# Reshaping a nanobody against a Gracilibacillus thioredoxin

The target is a thiol reductase thioredoxin from Gracilibacillus, or possibly one domain of it. The nanobody's site is a mostly helical surface where nonpolar side chains lie beside charged ones.

Target sequence: MKLMLLKTKACPKCEVVYRFLSQMDVPFQVIDLVDQQEMAESYKVMSVPTTILLDNLNRELNRCIGVNPMELEEMVHIMKKGEESHV

Starting nanobody: QVQLQESGGGLVQAGGSLRLSCAASGRIFRVYLMGWYRQAPGKERELVATITDLGTIDYADSVRGRFTIARDNAKNTVYLQMNSLNPEDTAVYYCNAIAQLPGSRMLSEYWGQGTQVTVSS

This is the structural model for those sequences.
């Protein structure tokens, strides 16, 4: 599974989500939509921050728009559960 | 519980200035984001400015260059200096914060009651 944070620079809410995810002990990718505009189109991202959880086949399992700690924690929980199952 | 208290609103002539303040109080571990939104009669609430505890700032285009946001992290207080005011700035201004309570990983959003700013021509 992959966790992606789609953001831009100079985005206070993006900073809050980045810091929240960083303390959760899971890997996540940071996608700057200025650098990778195609990602916004591919995943139909209309606003930043947006956090997307993908499976191993790159299918979207879940997304969180904006700052929503309960949704972000659920994504982290799903990701940690998936990591533990291969052990 | 976190409470937000705005002050500094009022009536001012066009071209004038006002300074809004908002203090967050209660049991707080950290206030990550503070900011100002405004709502004029018959319009949707809109972002004015936000600032993180690390100093990352965003302004609405309509206020950029005229308004300045700042915060005092020790006091959990955000300020909005509003210069070159015009009648289109007339609105209720709301303080907003995203904060974490002691002993919790949860972030919650809080709103003030609003303060009226009226700019006369």
């Amino acid at each position: 599974m992959k966790l992606m944070l789609l953001k831009t620079k100079a985005c206070p809410k993006c900073e809050v989500v980045y810091r929240f995810l960083s303390q959760m002990d899971v890997p996540f990718q940071v996608i700057d939509l200025v650098d990778q505009q195609e990602m916004a189109e591919s995943y139909k991202v209309m606003s930043v921050p947006t956090t997307i959880l993908l499976d191993n086949l790159n299918r979207e399992l879940n997304r969180c728009i904006g700052v929503n700690p309960m949704e972000l924690e659920e994504m982290v929980h799903i990701m940690k559960k998936g990591e533990e199952s291969h052990v | 519980q976190v409470q937000l208290q705005e002050s500094g609103g009022g009536l001012v002539q066009a071209g004038g200035s006002l300074r809004l303040s908002c203090a967050a109080s209660g049991r707080i571990f950290r206030v990550y984001l503070m900011g100002w939104y405004r709502q004029a009669p018959g319009k949707e609430r809109e972002l004015v400015a936000t600032i993180t505890d690390l100093g990352t700032i965003d302004y609405a285009d309509s206020v950029r260059g005229r308004f300045t946001i700042a915060r005092d992290n020790a006091k959990n207080t955000v300020y909005l200096q509003m210069n070159s005011l015009n009648p289109e700035d007339t609105a209720v201004y709301y303080c907003n914060a995203i904060a974490q309570l002691p002993g919790s990983r949860m972030l919650s959003e809080y709103w003030g009651q609003g303060t009226q700013v009226t700019v006369s021509s």

The target's helices contribute Pro12, Lys13, Glu15, Val16, Arg19, Phe20, Gln23, Met24, Pro69, Leu72 and Glu73, and its loops add Ala10, Cys11 and Val67. Numbering runs sequentially along each chain, without an antibody scheme.

All structures and binding outcomes here are computed predictions, not measurements. Each round makes replacements in the incumbent, the best nanobody so far.

## Round 1: Thr56→Trp

Thr56 in CDR2 rests against target Ala10 and Pro12 and hydrogen-bonds to Glu15. Would tryptophan be an upgrade?

No, it is a large predicted downgrade, and no reliable pose emerges. The bulky ring probably cannot fit where threonine does.

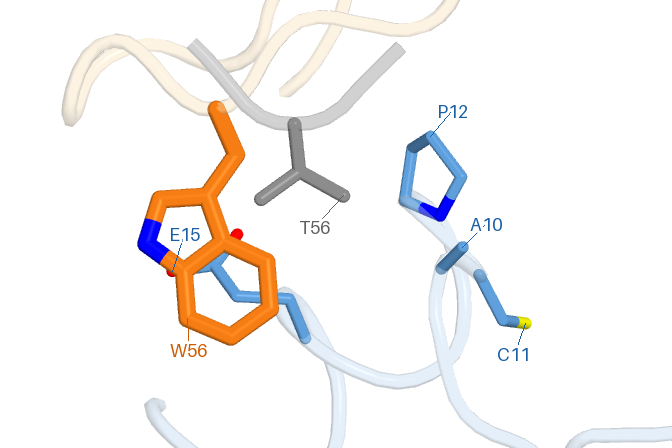
Thr56→Trp, with the old side chain gray, the new one orange, and target Ala10, Cys11, Pro12 and Glu15 blue. Dashes in these pictures mark polar contacts in a single prediction; only those that persist from model to model count as bonds in the text.

## Round 2: Leu54→Arg

Leu54 in CDR2 lies against target Glu15 and Arg19. With arginine there, is binding predicted to drop?

No, it is predicted to stay level, so the incumbent stands. Arginine keeps both contacts, and attraction to Glu15 may offset repulsion from Arg19.

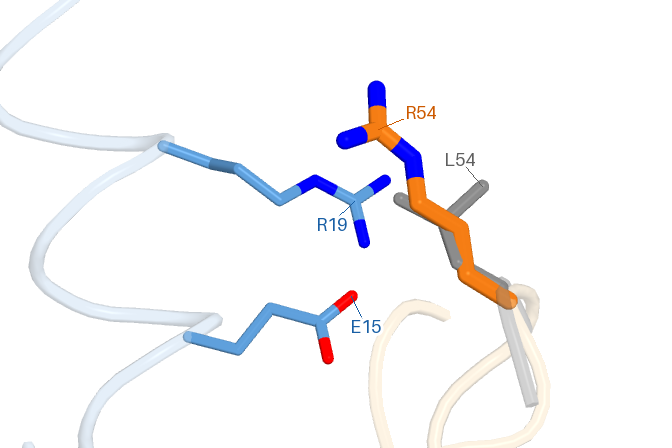
Leu54→Arg beside target Glu15 and Arg19.

## Round 3: Ile57→Gly

Ile57 in CDR2 only grazes target Ala10 and Pro12. Which way does glycine shift affinity?

Sharply downward, by prediction, leaving the nanobody's placement uncertain. Such light contacts hardly explain this, but glycine may loosen the loop.

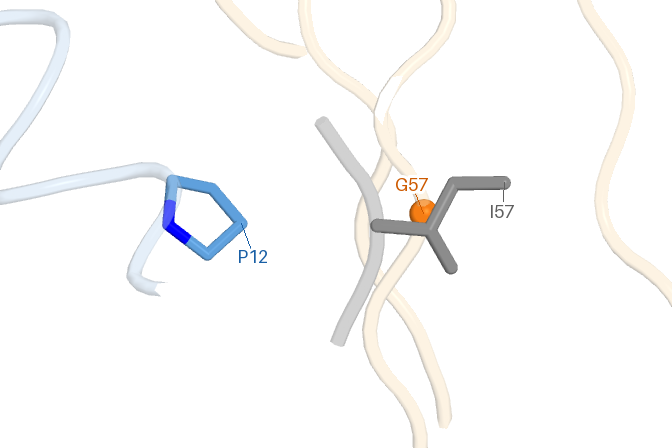
Ile57→Gly, overlaid on the earlier pose, near target Pro12.

## Round 4: Ile57→Pro

Does proline at the same lightly touching position hurt binding?

Yes, predicted binding suffers badly, with no dependable complex. Since flexible and rigid replacements both fail, isoleucine probably supports the shape of CDR2.

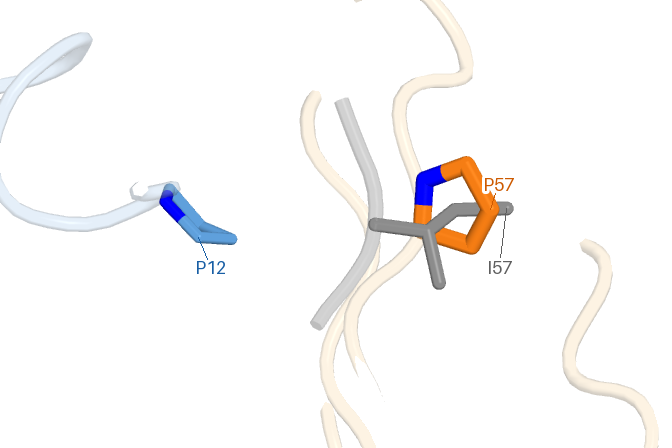
Ile57→Pro, overlaid on the earlier pose, near target Pro12.

## Round 5: Ile98→Val

Ile98 in CDR3 meets target Val67. Would valine be an improvement?

No, the prediction is more of a wash, and isoleucine stays. Valine still reaches Val67, so the extra carbon seems dispensable.

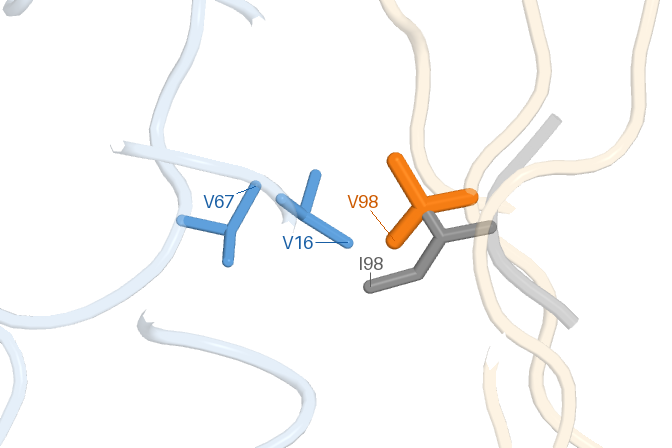
Ile98→Val with target Val16 and Val67.

## Round 6: Leu33→Pro

Leu33 in CDR1 sits against target Pro12 and Val16. If it becomes proline, is binding expected to fall?

Yes, it is expected to fall steeply, and the pose becomes unreliable. Proline likely sacrifices leucine's nonpolar reach and may distort the backbone.

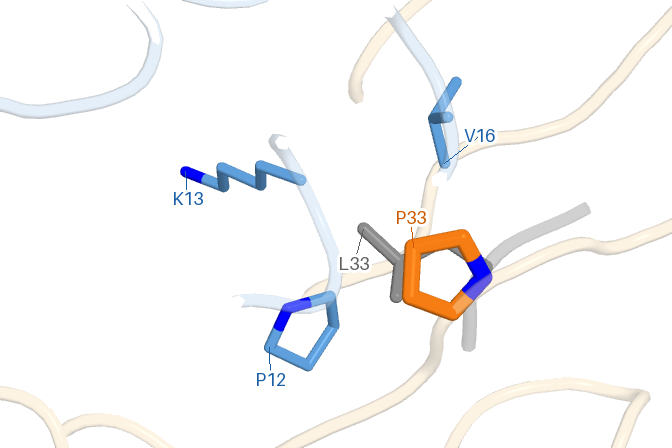
Leu33→Pro with target Pro12, Lys13 and Val16.

## Round 7: Asp53→Glu

Asp53 in CDR2 forms a salt bridge with target Arg19, close to the like-charged Glu15. Where does glutamate send affinity?

Predicted affinity drops a long way, and no convincing arrangement is found. The charge is unchanged, which suggests that side-chain length matters between these opposite target charges.

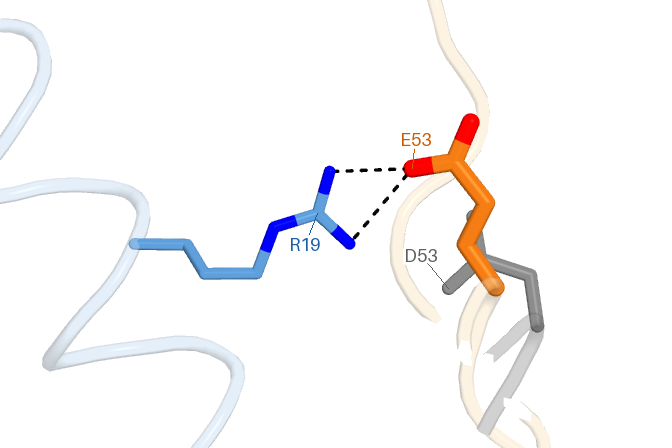
Asp53→Glu beside target Arg19.

## Round 8: Leu33→Glu + Asp53→Glu

Leu33 covers target Pro12 and Val16, while Asp53 pairs with target Arg19. Does glutamate at both positions harm binding?

Yes, modelled binding is far poorer, without a trustworthy pose. Asp53→Glu does this alone, so the cost of a charge at position 33 cannot be separated.

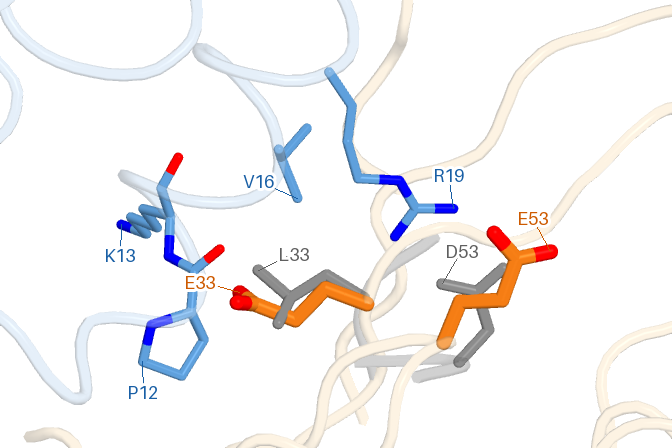
Leu33→Glu + Asp53→Glu, overlaid on the earlier pose, with target Pro12, Lys13, Val16 and Arg19.

## Round 9: Tyr32→Ile + Thr50→Ile + Leu54→Arg

Tyr32 in CDR1 leans on target Arg19, Thr50 in CDR2 on target Pro12, and Leu54 on target Glu15 and Arg19. Would these three replacements be an upgrade?

Yes, a predicted upgrade, and all three enter the incumbent. Ile32 only brushes target Val16 and Arg19, Ile50 touches target Lys13 as well as Pro12, and Arg54 keeps leucine's partners. Nanobody Met106 gains contact with target Phe20 and Met24. Leu54→Arg is neutral alone, so broader nonpolar packing at position 50 is a plausible contributor, though no variant isolates it.

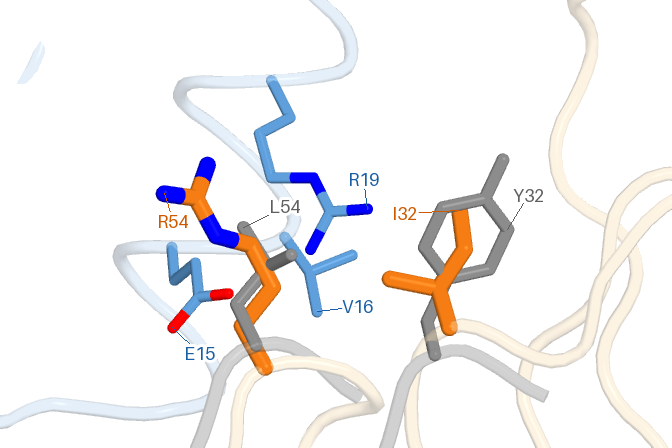
Leu54→Arg and Tyr32→Ile with target Glu15, Val16 and Arg19.

## Round 10: Arg30→Ala + Asp58→His

Arg30 in CDR1 sits near the similarly positive target Arg19, and Asp58 in CDR2 touches target Pro12. Is this pair of replacements predicted to weaken binding?

No, binding is predicted to rise, and both carry forward. Ala30 makes no lasting contact, while His58 stays on Pro12. Nanobody Ile32 and Arg105 gain packing against target Val16 and Met24, respectively. Relief of repulsion may help, but histidine could also contribute.

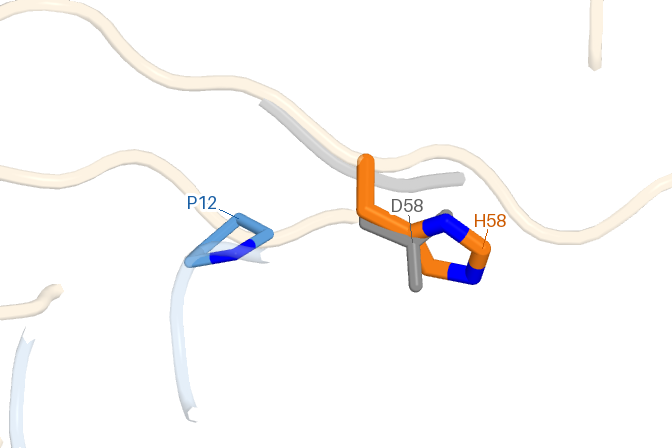
Asp58→His beside target Pro12.

## Round 11: Ile98→Lys

Ile98 rests on target Val67. In which direction does lysine move affinity?

Far downward in the prediction, with no settled pose. Valine is tolerated here, so the likely trouble is a long, charged side chain on a nonpolar patch.

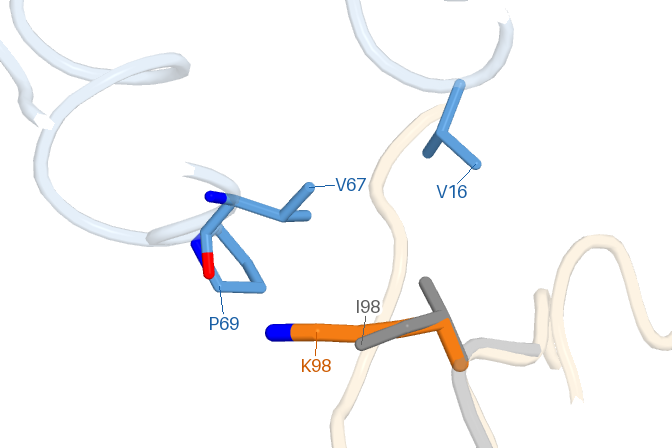
Ile98→Lys, overlaid on the earlier pose, with target Val16, Val67 and Pro69.

## Round 12: Arg105→Leu

Arg105 in CDR3 touches target Met24, hydrogen-bonds to the backbone of Gln23 and forms a salt bridge with Asp25. Does leucine hurt binding?

No, it is predicted to help, and it joins the incumbent. Leu105 retains only the Met24 contact. Leucine suits methionine's nonpolar side chain, and the lost polar links may have been worth little in competition with water.

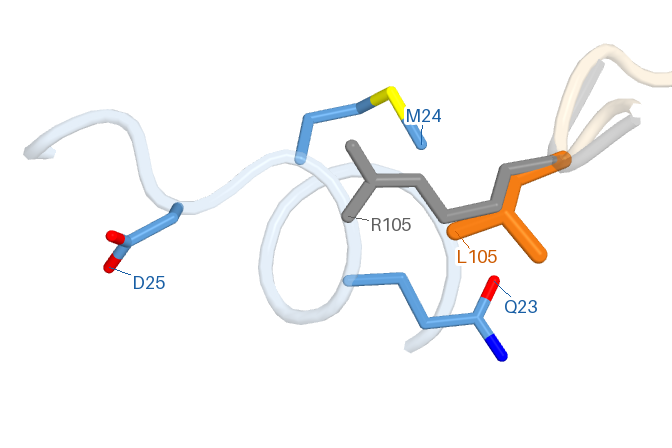
Arg105→Leu with target Gln23, Met24 and Asp25.

## Round 13: Thr56→Ser

Thr56 now contacts target Ala10, Cys11 and Pro12 and hydrogen-bonds to Glu15. Would serine be a step up?

No, predicted binding is about the same, and threonine remains. Serine only skims Cys11, Pro12 and Glu15, while nanobody Ile32 and Arg54 lose packing against target Arg19 and Glu15, respectively. The thinner contacts do not explain the level result, though small size may be what this position chiefly needs.

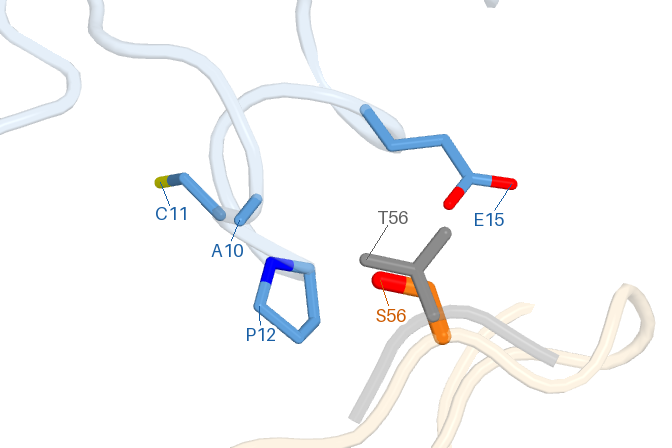
Thr56→Ser with target Ala10, Cys11, Pro12 and Glu15.

## Round 14: Arg54→Leu + Gln100→Ala

Arg54 lies along target Glu15 and Arg19, and Gln100 in CDR3 hydrogen-bonds to target Gln23. With both replaced, is binding expected to drop?

Yes, a large drop is predicted. Leu54 keeps both neighbours, but Ala100 has no stable partner. Nanobody Ile32 loses packing with target Arg19, as does Met106 with target Met24. Since leucine and arginine fare alike in round 2, the missing glutamine is the likelier cause, although it is not tested alone.

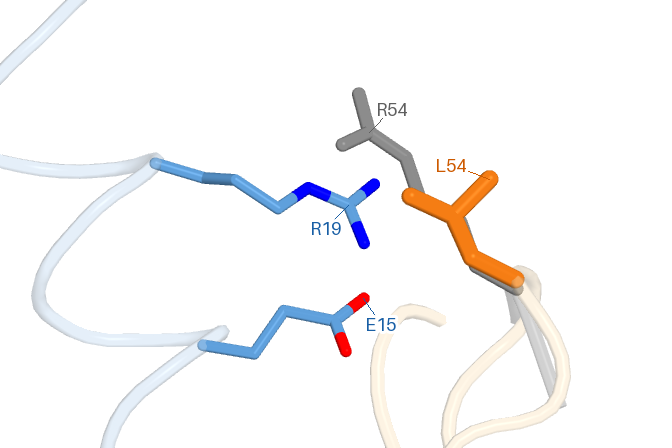
Arg54→Leu beside target Glu15 and Arg19.

## Round 15: Leu33→Val

Leu33 now presses against target Val16. Which way does valine take affinity?

Modelled affinity falls sharply, and the docking becomes uncertain. Nonpolar character alone seems insufficient: valine, like proline, probably lacks leucine's reach.

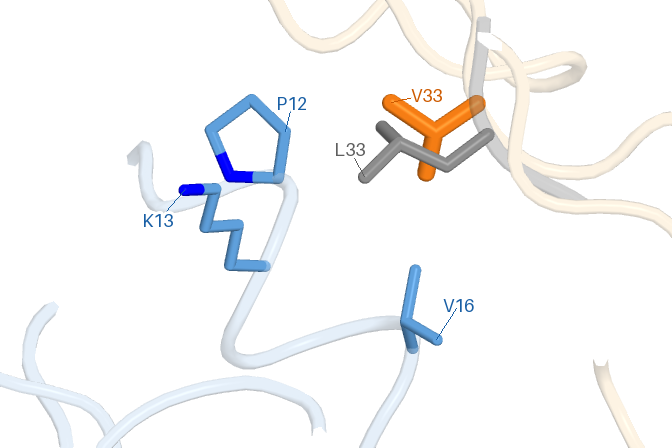
Leu33→Val with target Pro12, Lys13 and Val16.

## Round 16: Gln100→Arg + Leu107→Phe

Gln100 hydrogen-bonds to target Gln23, and Leu107 in CDR3 nestles among target Val16, Phe20 and Pro69. Does this pair of replacements damage binding?

Yes, predicted binding suffers greatly. Arg100 scarcely reaches Gln23, Phe107 keeps leucine's partners, and nanobody Met106 loses its packing against target Met24. The echo of round 14 points toward the lost hydrogen bond, but crowding by phenylalanine remains possible.

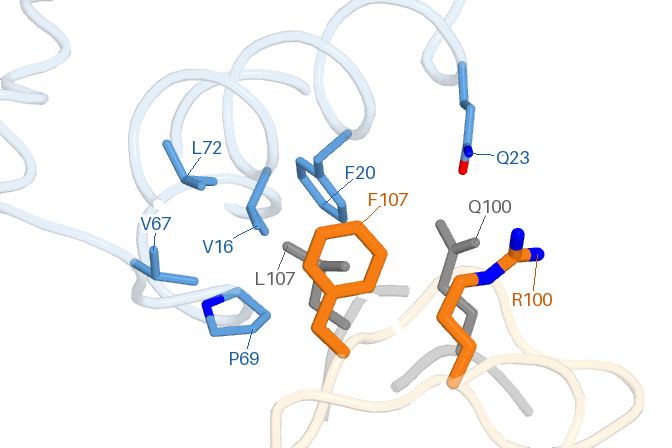
Gln100→Arg + Leu107→Phe with target Val16, Phe20, Gln23, Val67, Pro69 and Leu72.

## Round 17: Ile32→Leu

Ile32 contacts target Val16 and Arg19. Would leucine be an upgrade?

Yes, predicted binding improves, and leucine is kept. It packs against Val16 alone. No added contact explains the gain, but its different branching may fit more comfortably.

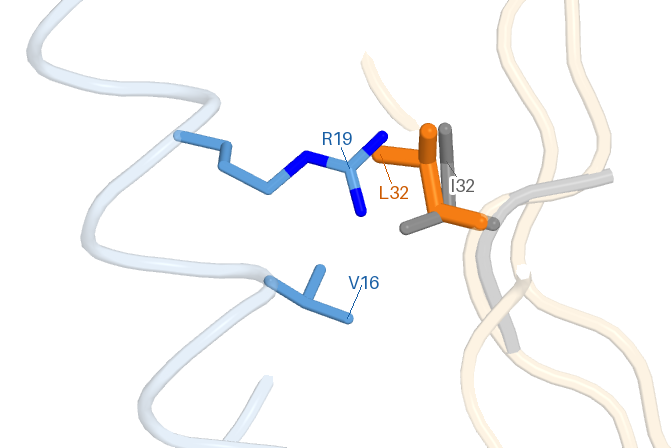
Ile32→Leu with target Val16 and Arg19.

## Round 18: Leu32→Ile + Thr56→Gln

Leu32 touches target Val16, while Thr56 meets target Ala10 and Pro12 and hydrogen-bonds to Glu15. Is binding predicted to decline with both replaced?

Yes, it is predicted to decline, so the incumbent holds. Ile32 regains target Arg19. Gln56 contacts target Ala10, Cys11 and Pro12, trading the Glu15 hydrogen bond for one to the Cys11 backbone. Nanobody Arg54 and Leu107 lose packing against target Glu15 and Val16, respectively. Undoing round 17 could account for the decline, leaving glutamine's own effect unclear.

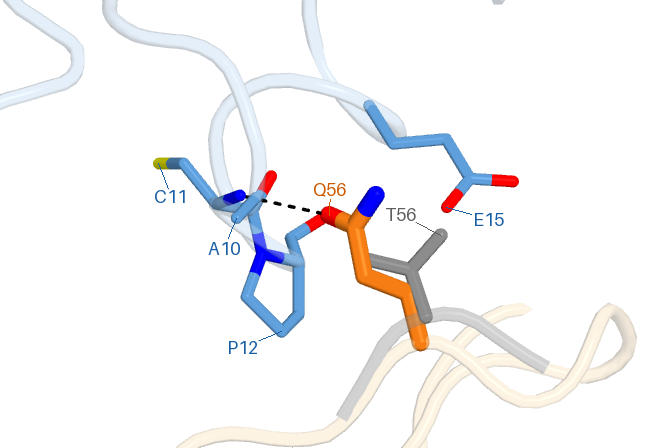
Thr56→Gln with target Ala10, Cys11, Pro12 and Glu15.

## Which design comes out ahead?

The best design carries Arg30→Ala + Tyr32→Leu + Thr50→Ile + Leu54→Arg + Asp58→His + Arg105→Leu. Its predicted binding is far better than the starting nanobody's, and its interface is modelled with confidence.

Final nanobody: QVQLQESGGGLVQAGGSLRLSCAASGRIFAVLLMGWYRQAPGKERELVAIITDRGTIHYADSVRGRFTIARDNAKNTVYLQMNSLNPEDTAVYYCNAIAQLPGSLMLSEYWGQGTQVTVSS

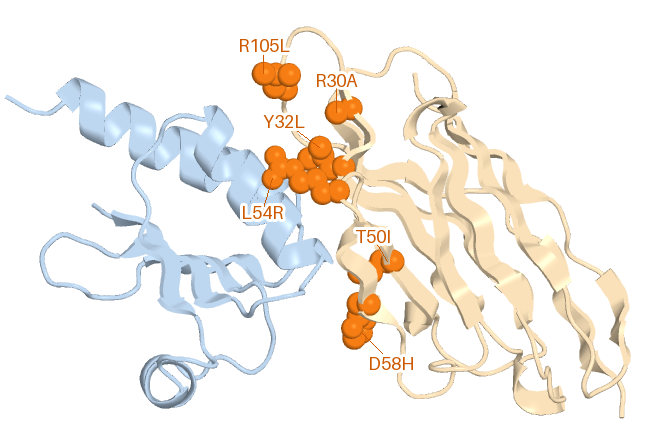
The final complex, with the target pale blue, the nanobody pale orange, and side chains that differ from the start as orange spheres.

## What does this target want from a binder?

The predictions favor well-fitted nonpolar side chains across the helical face. Nanobody Leu32 and Leu33 cover target Val16, Ile50 and His58 meet target Pro12, and either isoleucine or valine at 98 suits target Val67. In CDR3, Leu105, Met106 and Leu107 together cover the patch around target Phe20, Met24 and Pro69.

Around this packing, they favor closely matched polar groups: nanobody Asp53 for target Arg19, a small residue at 56 near target Glu15, and probably Gln100 for target Gln23. Nanobody Thr52 and framework Tyr37 also hydrogen-bond to target Glu15 and Lys13, respectively, though neither is varied. Position 54 accepts leucine or arginine when changed alone, and position 30 may be better uncharged.

The predictions argue against tryptophan at 56, glycine or proline at 57, valine or proline at 33, and lysine at 98. Even lengthening Asp53 to glutamate is strongly disfavored, so matching this target's charges appears to help only when the side chain also fits.